Designing a minibinder against human Hikeshi

The target is human Hikeshi, a protein that carries Hsp70 chaperones into the nucleus during heat stress. The site considered here is formed mostly by loops and strands, and mixes hydrophobic side chains with acidic ones.

Target sequence: MFGCLVAGRLVQTAAQQVAEDKFVFDLPDYESINHVVVFMLGTIPFPEGMGGSVYFSYPDSNGMPVWQLLGFVTNGKPSAIFKISGLKSGEGSQHPFGAMNIVRTPSVAQIGISVELLDSMAQQTPVGNAAVSSVDSFTQFTQKMLDNFYNFASSFAVSQAQMTPSPSEMFIPANVVLKWYENFQRRLAQNPLFW

Starting binder, a helical design of 97 residues: SDRERLILLAKWAAILLRFALRLARQGNTEEAKELIEKAILYLRRIEKLATTPEEEEIVEQAIEAAQEALQLLEQGKPDEVEEILQEAIELLEELIQ

Predicted complex (target, then binder):
């Protein structure tokens, strides 16, 4: 349903479902994190008239969870970048998670996603400077993800001389991977949900 | 895979029915009916993906429960839909497992 990405970390795609309509990702060593990306995962979007409210939770000086509304993900905005670096000592927001998601370790924060009706979401106010511009933020996330994939895939590229010893193996020329990558970027810029 | 799509559809259908139940409790009958109708569309997509007799029986029962809930709302009996919608949600939880 949802994905969560921090720069320099593996993408998380297996949210803990704490209720039918509530999902959580753990963020260990959260004090080193400046931004998080939350995005829709899978081929089936939100039902019409629904979206997701995105929360950040960190332990206060007493070890109690403090929840802050970061912003939203919707079918019209299926990915968002949130700045959390300034939120690690702020006051909490009203939130729907109750005591379900108590942070037990001082270095672990959480991202909570609550599925809600769009009308209900329109009445919520995110904490001040958490949201980054959706267009620029989506472009930055997409570029970083594609750069990471390209660098990973390129590390497996072999020269033509190296391809000779195993005739049963199939190889992809590096320029084909680059062409696919550039085409994928173009499609995402035209329609973020085309996948 | 078809199994992954079935699970995702069942999760969305369960959410739709849970919200319909909340709206019915609030007296928002027309909004509750709209969400149940959307859930039935998801259940019919699940029906096309079901591959076992158990899955087919579960989704059929969930559709019947959702249709009965619509009838109760049409009759102005929103208090009677809670048990039926909870049954439909529990059936969807079985599909997800």
């Amino acid at each position: 349903m949802f994905g969560c990405l921090v720069a320099g970390r593996l993408v998380q795609t297996a949210a803990q479902q704490v209720a039918e309509d509530k999902f959580v990702f753990d963020l260990p060593d959260y004090e080193s994190i400046n931004h998080v990306v939350v995005f829709m995962l899978g081929t089936i979007p939100f039902p019409e008239g629904m979206g997701g409210s995105v929360y950040f939770s960190y332990p206060d000086s007493n070890g109690m969870p403090v929840w802050q509304l970061l912003g939203f993900v919707t079918n019209g905005k299926p990915s968002a970048i949130f700045k959390i670096s300034g939120l690690k000592s702020g006051e909490g927001s009203q939130h729907p998670f109750g005591a379900m998601n108590i942070v037990r370790t001082p270095s672990v924060a959480q991202i909570g996603i609550s599925v809600e009706l769009l009308d209900s979401m329109a009445q919520q106010t995110p904490v001040g400077n958490a949201a980054v511009s959706s267009v620029d933020s989506f472009t930055q996330f997409t570029q970083k993800m594609l750069d990471n994939f390209y660098n990973f895939a390129s590390s497996f590229a072999v020269s033509q001389a190296q391809m000779t010893p195993s005739p049963s193996e199939m190889f992809i020329p590096a320029n084909v991977v680059l062409k696919w990558y550039e085409n994928f970027q173009r499609r995402l810029a035209q329609n973020p949900l085309f996948w | 895979s078809d199994r992954e799509r079935l699970i995702l559809l069942a999760k969305w259908a369960a959410i739709l029915l849970r919200f319909a139940l909340r709206l019915a409790r609030q007296g928002n009958t027309e909004e509750a009916k709209e969400l149940i109708e959307k859930a039935i569309l998801y259940l019919r997509r699940i029906e096309k993906l079901a591959t076992t007799p158990e899955e087919e029986e579960i989704v059929e029962q969930a559709i019947e429960a959702a249709q009965e809930a619509l009838q109760l709302l049409e009759q102005g009996k929103p208090d009677e839909v809670e048990e039926i919608l909870q049954e439909a949600i529990e059936l969807l939880e079985e599909l997800i497992q």

All structures and binding outcomes here are computed, and none has been checked by experiment. Each round makes substitutions in the template, meaning the best design so far. At the start, the binder's first helix supplies most of the interface, with its Trp12 lying against the target loop from Ile44 to Pro47.

Q: Round 1 changes phenylalanine 19 to lysine, glutamate 31 to arginine and glutamate 93 to lysine. Would this variant outcompete the starting design?

A: Yes, it is predicted to, and it becomes the template. On the first helix, Lys19 gives up phenylalanine's packing against target Leu117, but forms salt bridges with target Asp21 and Glu116 and a hydrogen bond to the Val115 backbone. Arg31, on the second helix, reaches target Asp119, where glutamate made no lasting contact. On the fourth helix, Lys93 turns a like-charge encounter with target Glu20 into a salt bridge. All three put positive charge beside acidic residues, which probably explains the gain, though their shares cannot be separated.

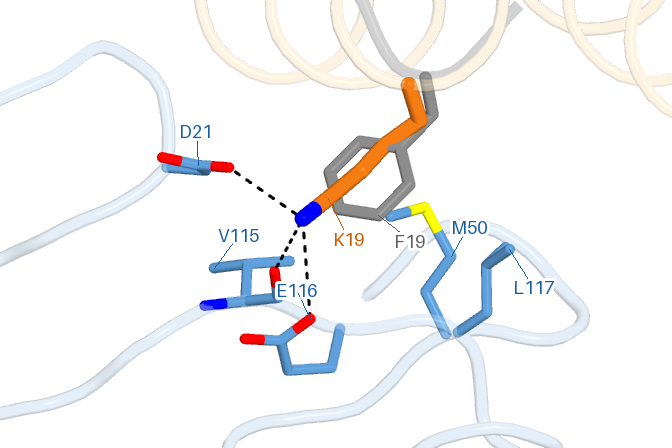
Phenylalanine 19 to lysine, with the old side chain gray, the new one orange, and target Asp21, Met50, Val115, Glu116 and Leu117 blue. These views use one predicted model apiece and draw its polar contacts as dashes; the text counts only contacts that most of the models share.

Q: Round 2 changes arginine 31 to glutamate, tyrosine 42 to isoleucine and lysine 93 to glutamate. Would these substitutions be worth keeping?

A: No, predicted binding declines sharply, and the template stands. On the second helix, Ile42 rests against target Pro47 as tyrosine did. The two reversions remove the salt bridges to target Asp119 and Glu20, the likelier cause of the decline. Binder Trp12 also loses its hold on target Met40 and Ile44.

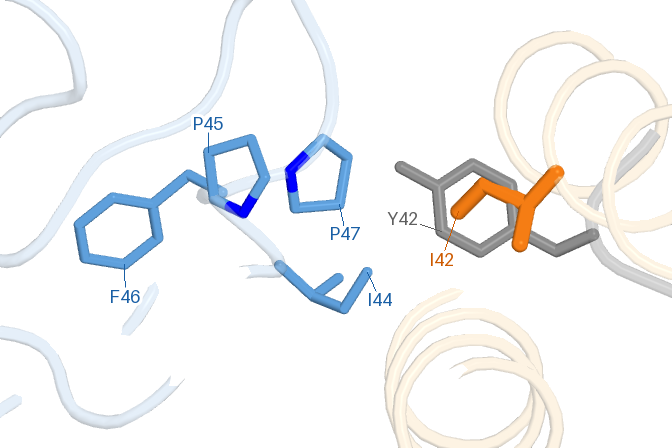
Tyrosine 42 to isoleucine beside target Ile44, Pro45, Phe46 and Pro47.

Q: Round 3 changes leucine 9 to alanine, arginine 31 to glutamate and lysine 93 to glutamate. Does this variant retain less affinity than the template?

A: Yes, it is expected to retain far less, and is dropped. The same two salt bridges disappear. On the first helix, the short Ala9 only grazes target Ile44, which leucine packed against. That may add to the damage, but the accompanying charge reversals obscure its cost.

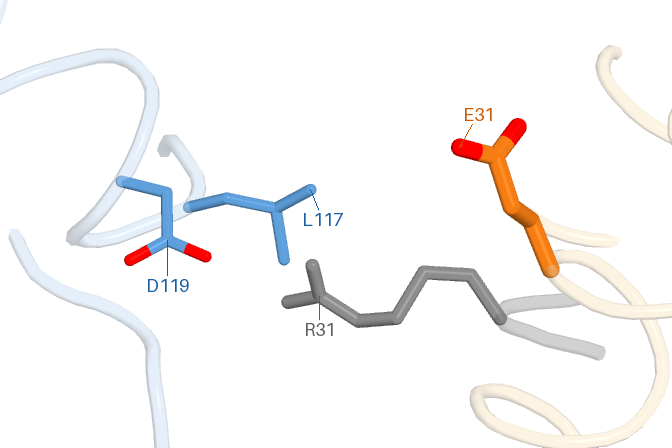
Arginine 31 to glutamate near target Leu117 and Asp119.

Q: Round 4 changes glutamine 26 to arginine, arginine 31 to glutamate and lysine 93 to glutamate. Would this variant outcompete the template?

A: No, it is predicted to lose by a wide margin. Binder position 26, on the first helix, makes no lasting contact with either side chain, so the lost bridges to target Asp119 and Glu20 are again the probable cause. A positive charge added elsewhere does not appear to replace charges that have partners.

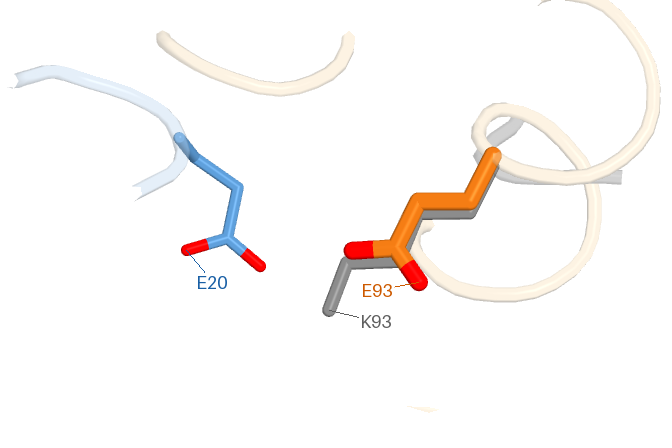
Lysine 93 to glutamate beside target Glu20.

Q: Round 5 changes tryptophan 12 to tyrosine and lysine 19 to methionine. Would the pair be worth adopting?

A: Not especially; predicted binding barely changes, and the template stays. Tyr12 keeps much of the aromatic packing on the target loop, but loses the backbone hydrogen bonds there and the contacts with target Met40 and Val115. Met19 exchanges lysine's contacts, salt bridges included, for packing on target Leu117. New hydrophobic contacts may offset the losses, and neither replaced residue seems indispensable.

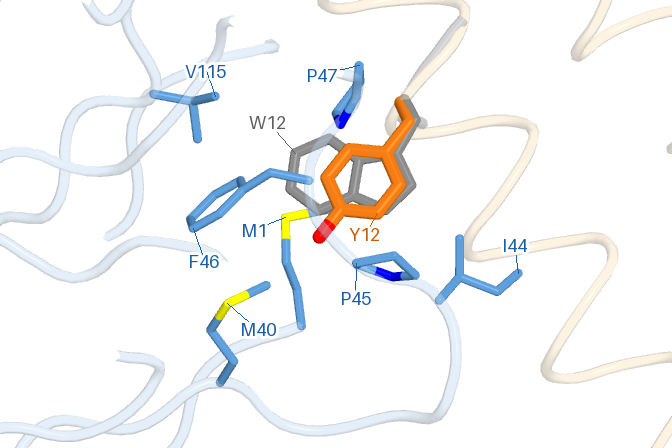
Tryptophan 12 to tyrosine among target Met1, Met40, Val115 and the loop from Ile44 to Pro47.

Q: Round 6 changes arginine 31 to glutamate, arginine 45 to leucine and lysine 93 to glutamate. Does this variant retain less affinity?

A: Yes, its predicted affinity is far lower, and it is discarded. The binder cannot be placed reliably on the target, so there are no new contacts to interpret. Its Arg45, on the second helix, had no regular partner, which leaves suspicion on the removal of the two salt-bridging residues.

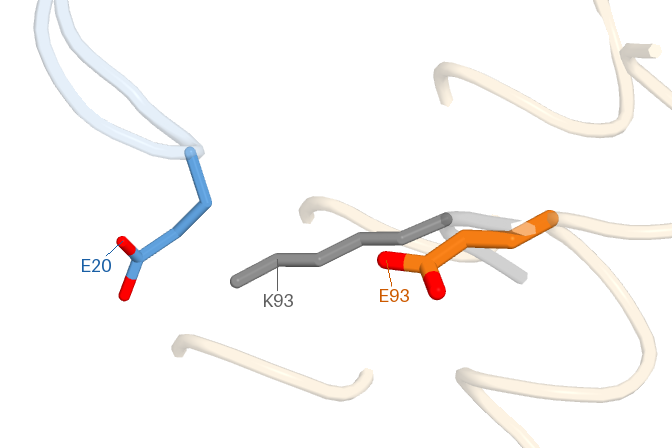
Lysine 93 to glutamate, shown with target Glu20.

Q: Round 7 changes leucine 8 to isoleucine, arginine 22 to glutamate and leucine 41 to glutamate. Would this variant outcompete the template?

A: Yes, it is expected to, and all three substitutions carry forward. On the first helix, Ile8 keeps leucine's contact with target Ile44 but here loses Met1. Binder Glu22 avoids arginine's like-charge encounter with target Lys22, yet trades a salt bridge with target Asp21 for possible repulsion. Position 41, on the second helix, has no lasting contact before or after. Elsewhere, binder Arg5 gains packing on target Ile44 and binder Lys11 a hydrogen bond to target Gln17. These may help, but the contacts do not clearly explain the gain.

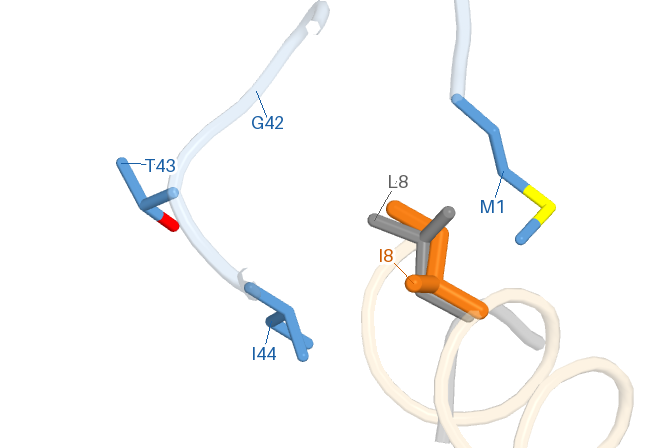
Leucine 8 to isoleucine near target Met1, Gly42, Thr43 and Ile44.

Q: Round 8 changes lysine 19 to valine and arginine 31 to valine. Would these be worth keeping?

A: No, modelled binding declines. Val19 packs against target Met50 and Leu117, and Val31 just brushes Leu117, but the salt bridges to target Asp21 and Asp119 are gone. Since a variant with methionine at binder position 19 held level, the loss of Arg31 or valine's shorter reach may be responsible.

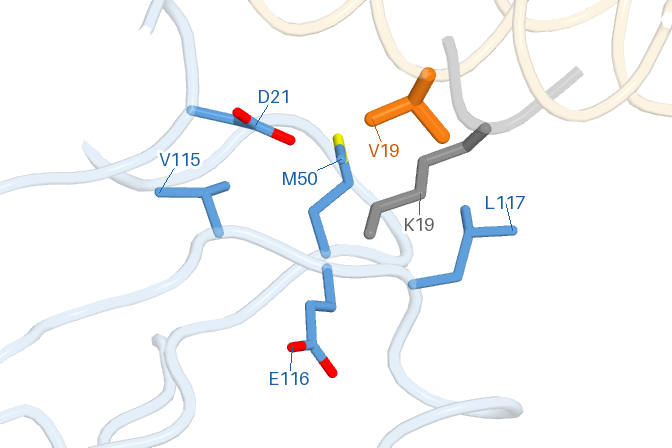
Lysine 19 to valine among target Asp21, Met50, Val115, Glu116 and Leu117.

Q: Round 9 changes leucine 9 to alanine and leucine 35 to phenylalanine. Does this variant hold the target less tightly?

A: Yes, it is predicted to bind much more weakly, and the template is unchanged. On the second helix, Phe35 makes fuller contact with target Leu117 than leucine did. However, binder positions 9 and 5 both lose target Ile44, and binder Trp12 loses target Met40. Thinner hydrophobic packing is a plausible cause, although the bulky phenylalanine could also contribute.

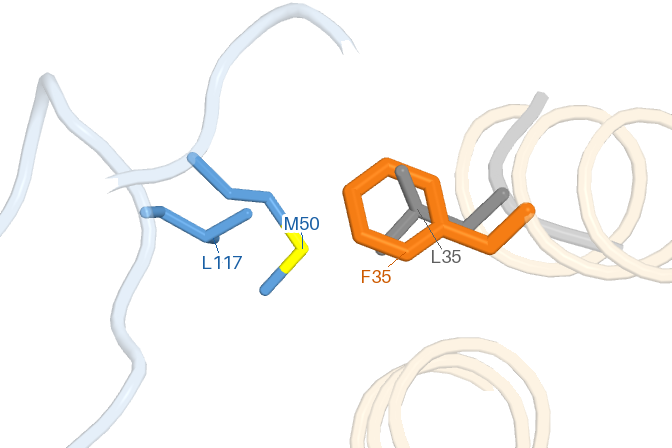
Leucine 35 to phenylalanine beside target Met50 and Leu117.

Q: Round 10 changes leucine 9 to alanine, glutamine 86 to arginine and glutamate 90 to lysine. Would this variant outcompete the template?

A: No, it is expected to lose. On the fourth helix, neither Arg86 nor Lys90 finds a partner, though a negative charge near target Glu20 is removed. Ala9 again falls short of target Ile44, and binder Trp12 loses its hydrogen bond to that residue's backbone. Alanine 9 is never tested alone, but its presence in three losing variants suggests this position needs a larger side chain.

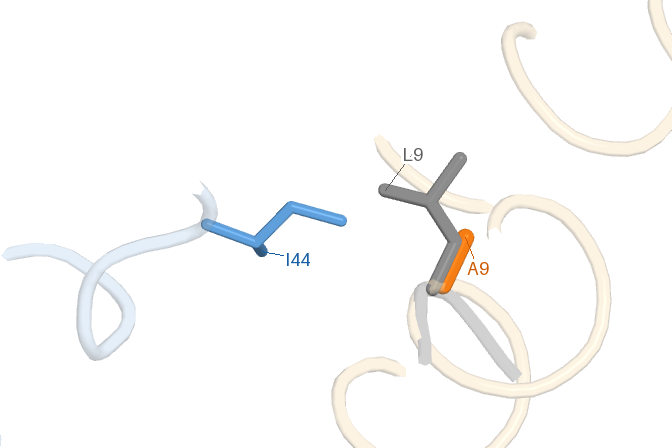
Leucine 9 to alanine beside target Ile44.

Q: Round 11 changes only glutamate 22 to glutamine. Would that be worth adopting?

A: Not especially; computed binding is about the same, so Glu22 stays. The neutral amide removes the like-charge pairing with target Asp21 and adds no lasting contact. This single substitution suggests that the apparent repulsion costs little.

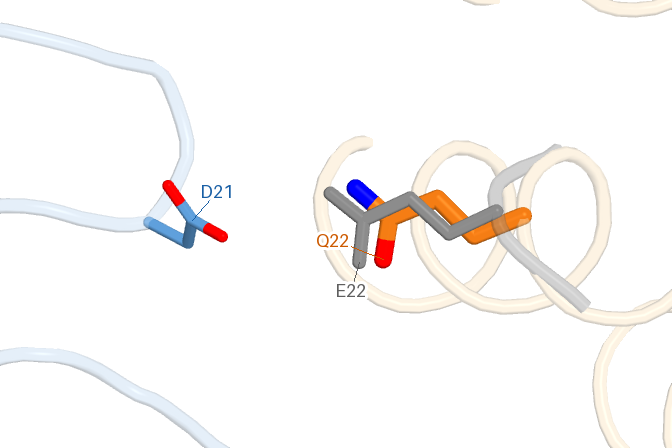
Glutamate 22 to glutamine near target Asp21.

Q: Round 12 changes glutamate 90 to arginine and isoleucine 96 to tyrosine. Does this variant retain less affinity?

A: No, it is predicted to hold slightly more, and becomes the template. Both positions lie on the fourth helix. Arg90 removes a negative charge near target Glu20 without forming a salt bridge, while Tyr96 lightly touches target Gln17 and Glu20, which isoleucine did not. Either could account for the small gain.

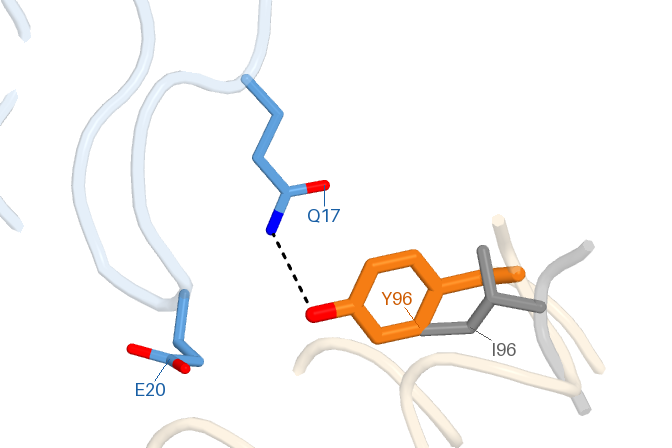
Isoleucine 96 to tyrosine near target Gln17 and Glu20.

Q: Round 13 changes glutamine 26 to lysine and glutamate 34 to tyrosine. Would this variant outcompete the template?

A: Plausibly not; they are predicted to be evenly matched, and neither substitution is kept. Binder position 26 still finds no partner, and Tyr34, on the second helix, only skims target Glu48, where glutamate had no regular contact. Both seem too peripheral to matter much.

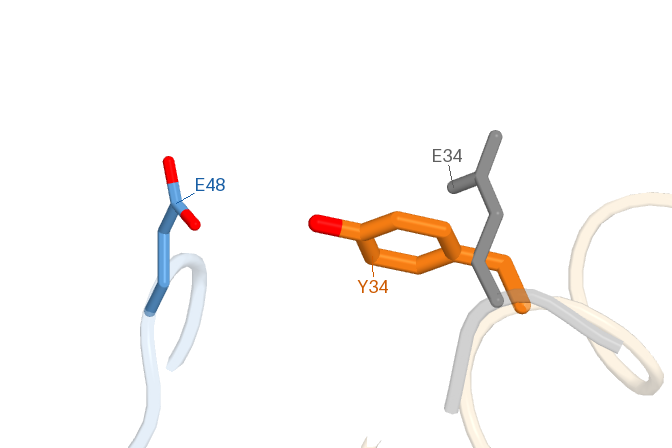
Glutamate 34 to tyrosine near target Glu48.

Q: Round 14 changes arginine 5 to methionine and lysine 38 to asparagine. Would these be worth keeping?

A: Not especially; predicted binding hardly moves, and the template remains. On the first helix, Met5 lies against target Ile44 as arginine did, suggesting that either long side chain serves. On the second, the shorter Asn38 loses lysine's hydrogen bond to the target Glu48 backbone, a loss that appears minor or compensated.

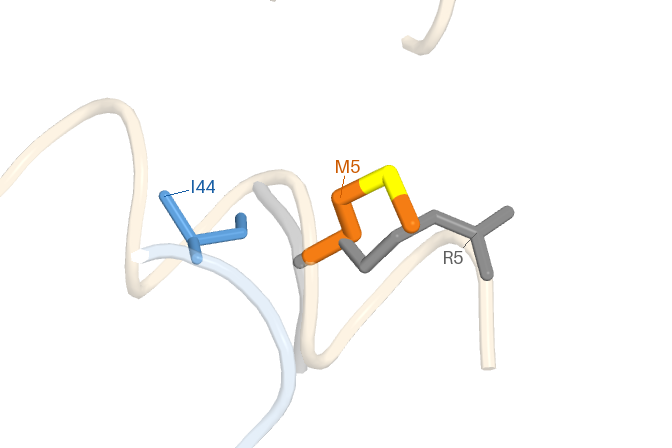
Arginine 5 to methionine beside target Ile44.

Q: Round 15 changes leucine 9 to isoleucine, tryptophan 12 to phenylalanine and lysine 93 to glutamine. Does this variant retain less affinity?

A: Yes, its modelled affinity is slightly lower, and it is set aside. Ile9 preserves contact with target Ile44. Phe12 still covers the target loop, but cannot donate hydrogen bonds from its ring and misses target Met40 and Val115. Gln93 replaces the salt bridge to target Glu20 with a hydrogen bond. Each keeps part of the old role, which may be why the decline is small.

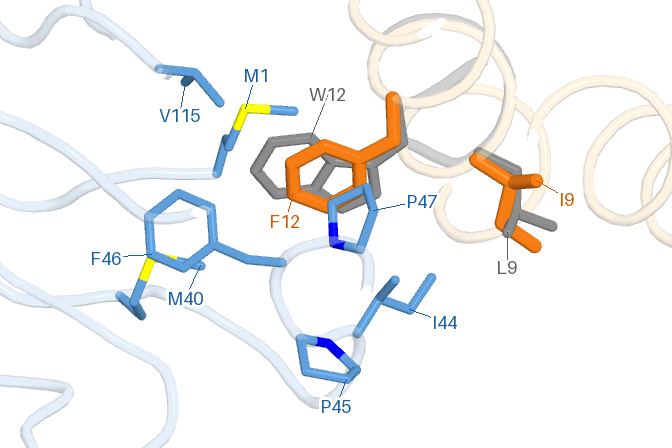
Tryptophan 12 to phenylalanine and leucine 9 to isoleucine, with target Met1, Met40, Val115 and the loop from Ile44 to Pro47.

The best design overall is the template from round 12, predicted to bind far better than the start, with a confidently modelled interface. It carries Lys19, Arg31 and Lys93 from round 1, Ile8, Glu22 and Glu41 from round 7, and Arg90 and Tyr96 from round 12.

Final sequence: SDRERLIILAKWAAILLRKALELARQGNTERAKELIEKAIEYLRRIEKLATTPEEEEIVEQAIEAAQEALQLLEQGKPDEVEEILQEAIRLLKELYQ

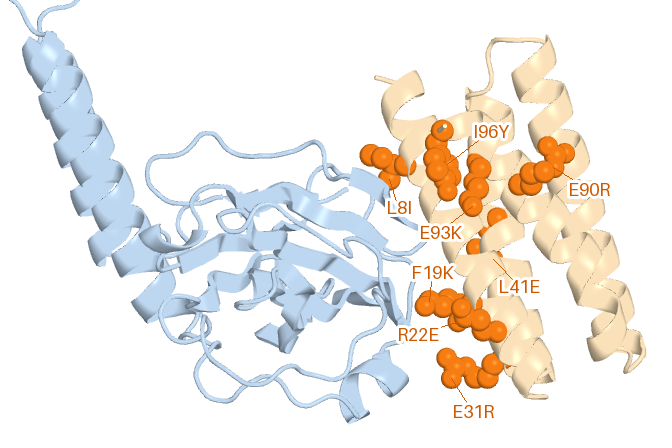
The final complex, with the target pale blue, the binder pale orange and the side chains that differ from the start as orange spheres.

The predictions favor a hydrophobic face on the binder's first helix. Positions 8 and 9 suit sizeable aliphatic side chains against target Ile44, and position 12 suits an aromatic ring on the adjoining loop. Tryptophan adds backbone hydrogen bonds there, though a tyrosine variant holds level. Binder Ile15 and Leu16 cover target Met50, and binder Arg18 pairs with target Glu20, but these positions are never varied.

Around that face, the predictions favor positive charges that reach acidic partners, especially binder Arg31 and Lys93 together, opposite target Asp119 and Glu20. Binder position 19 accommodates lysine or, in one combination, methionine, while positions 5, 22, 26, 34 and 38 appear more forgiving. The changes to avoid are glutamates at both 31 and 93, valines at both 19 and 31, and probably alanine at 9.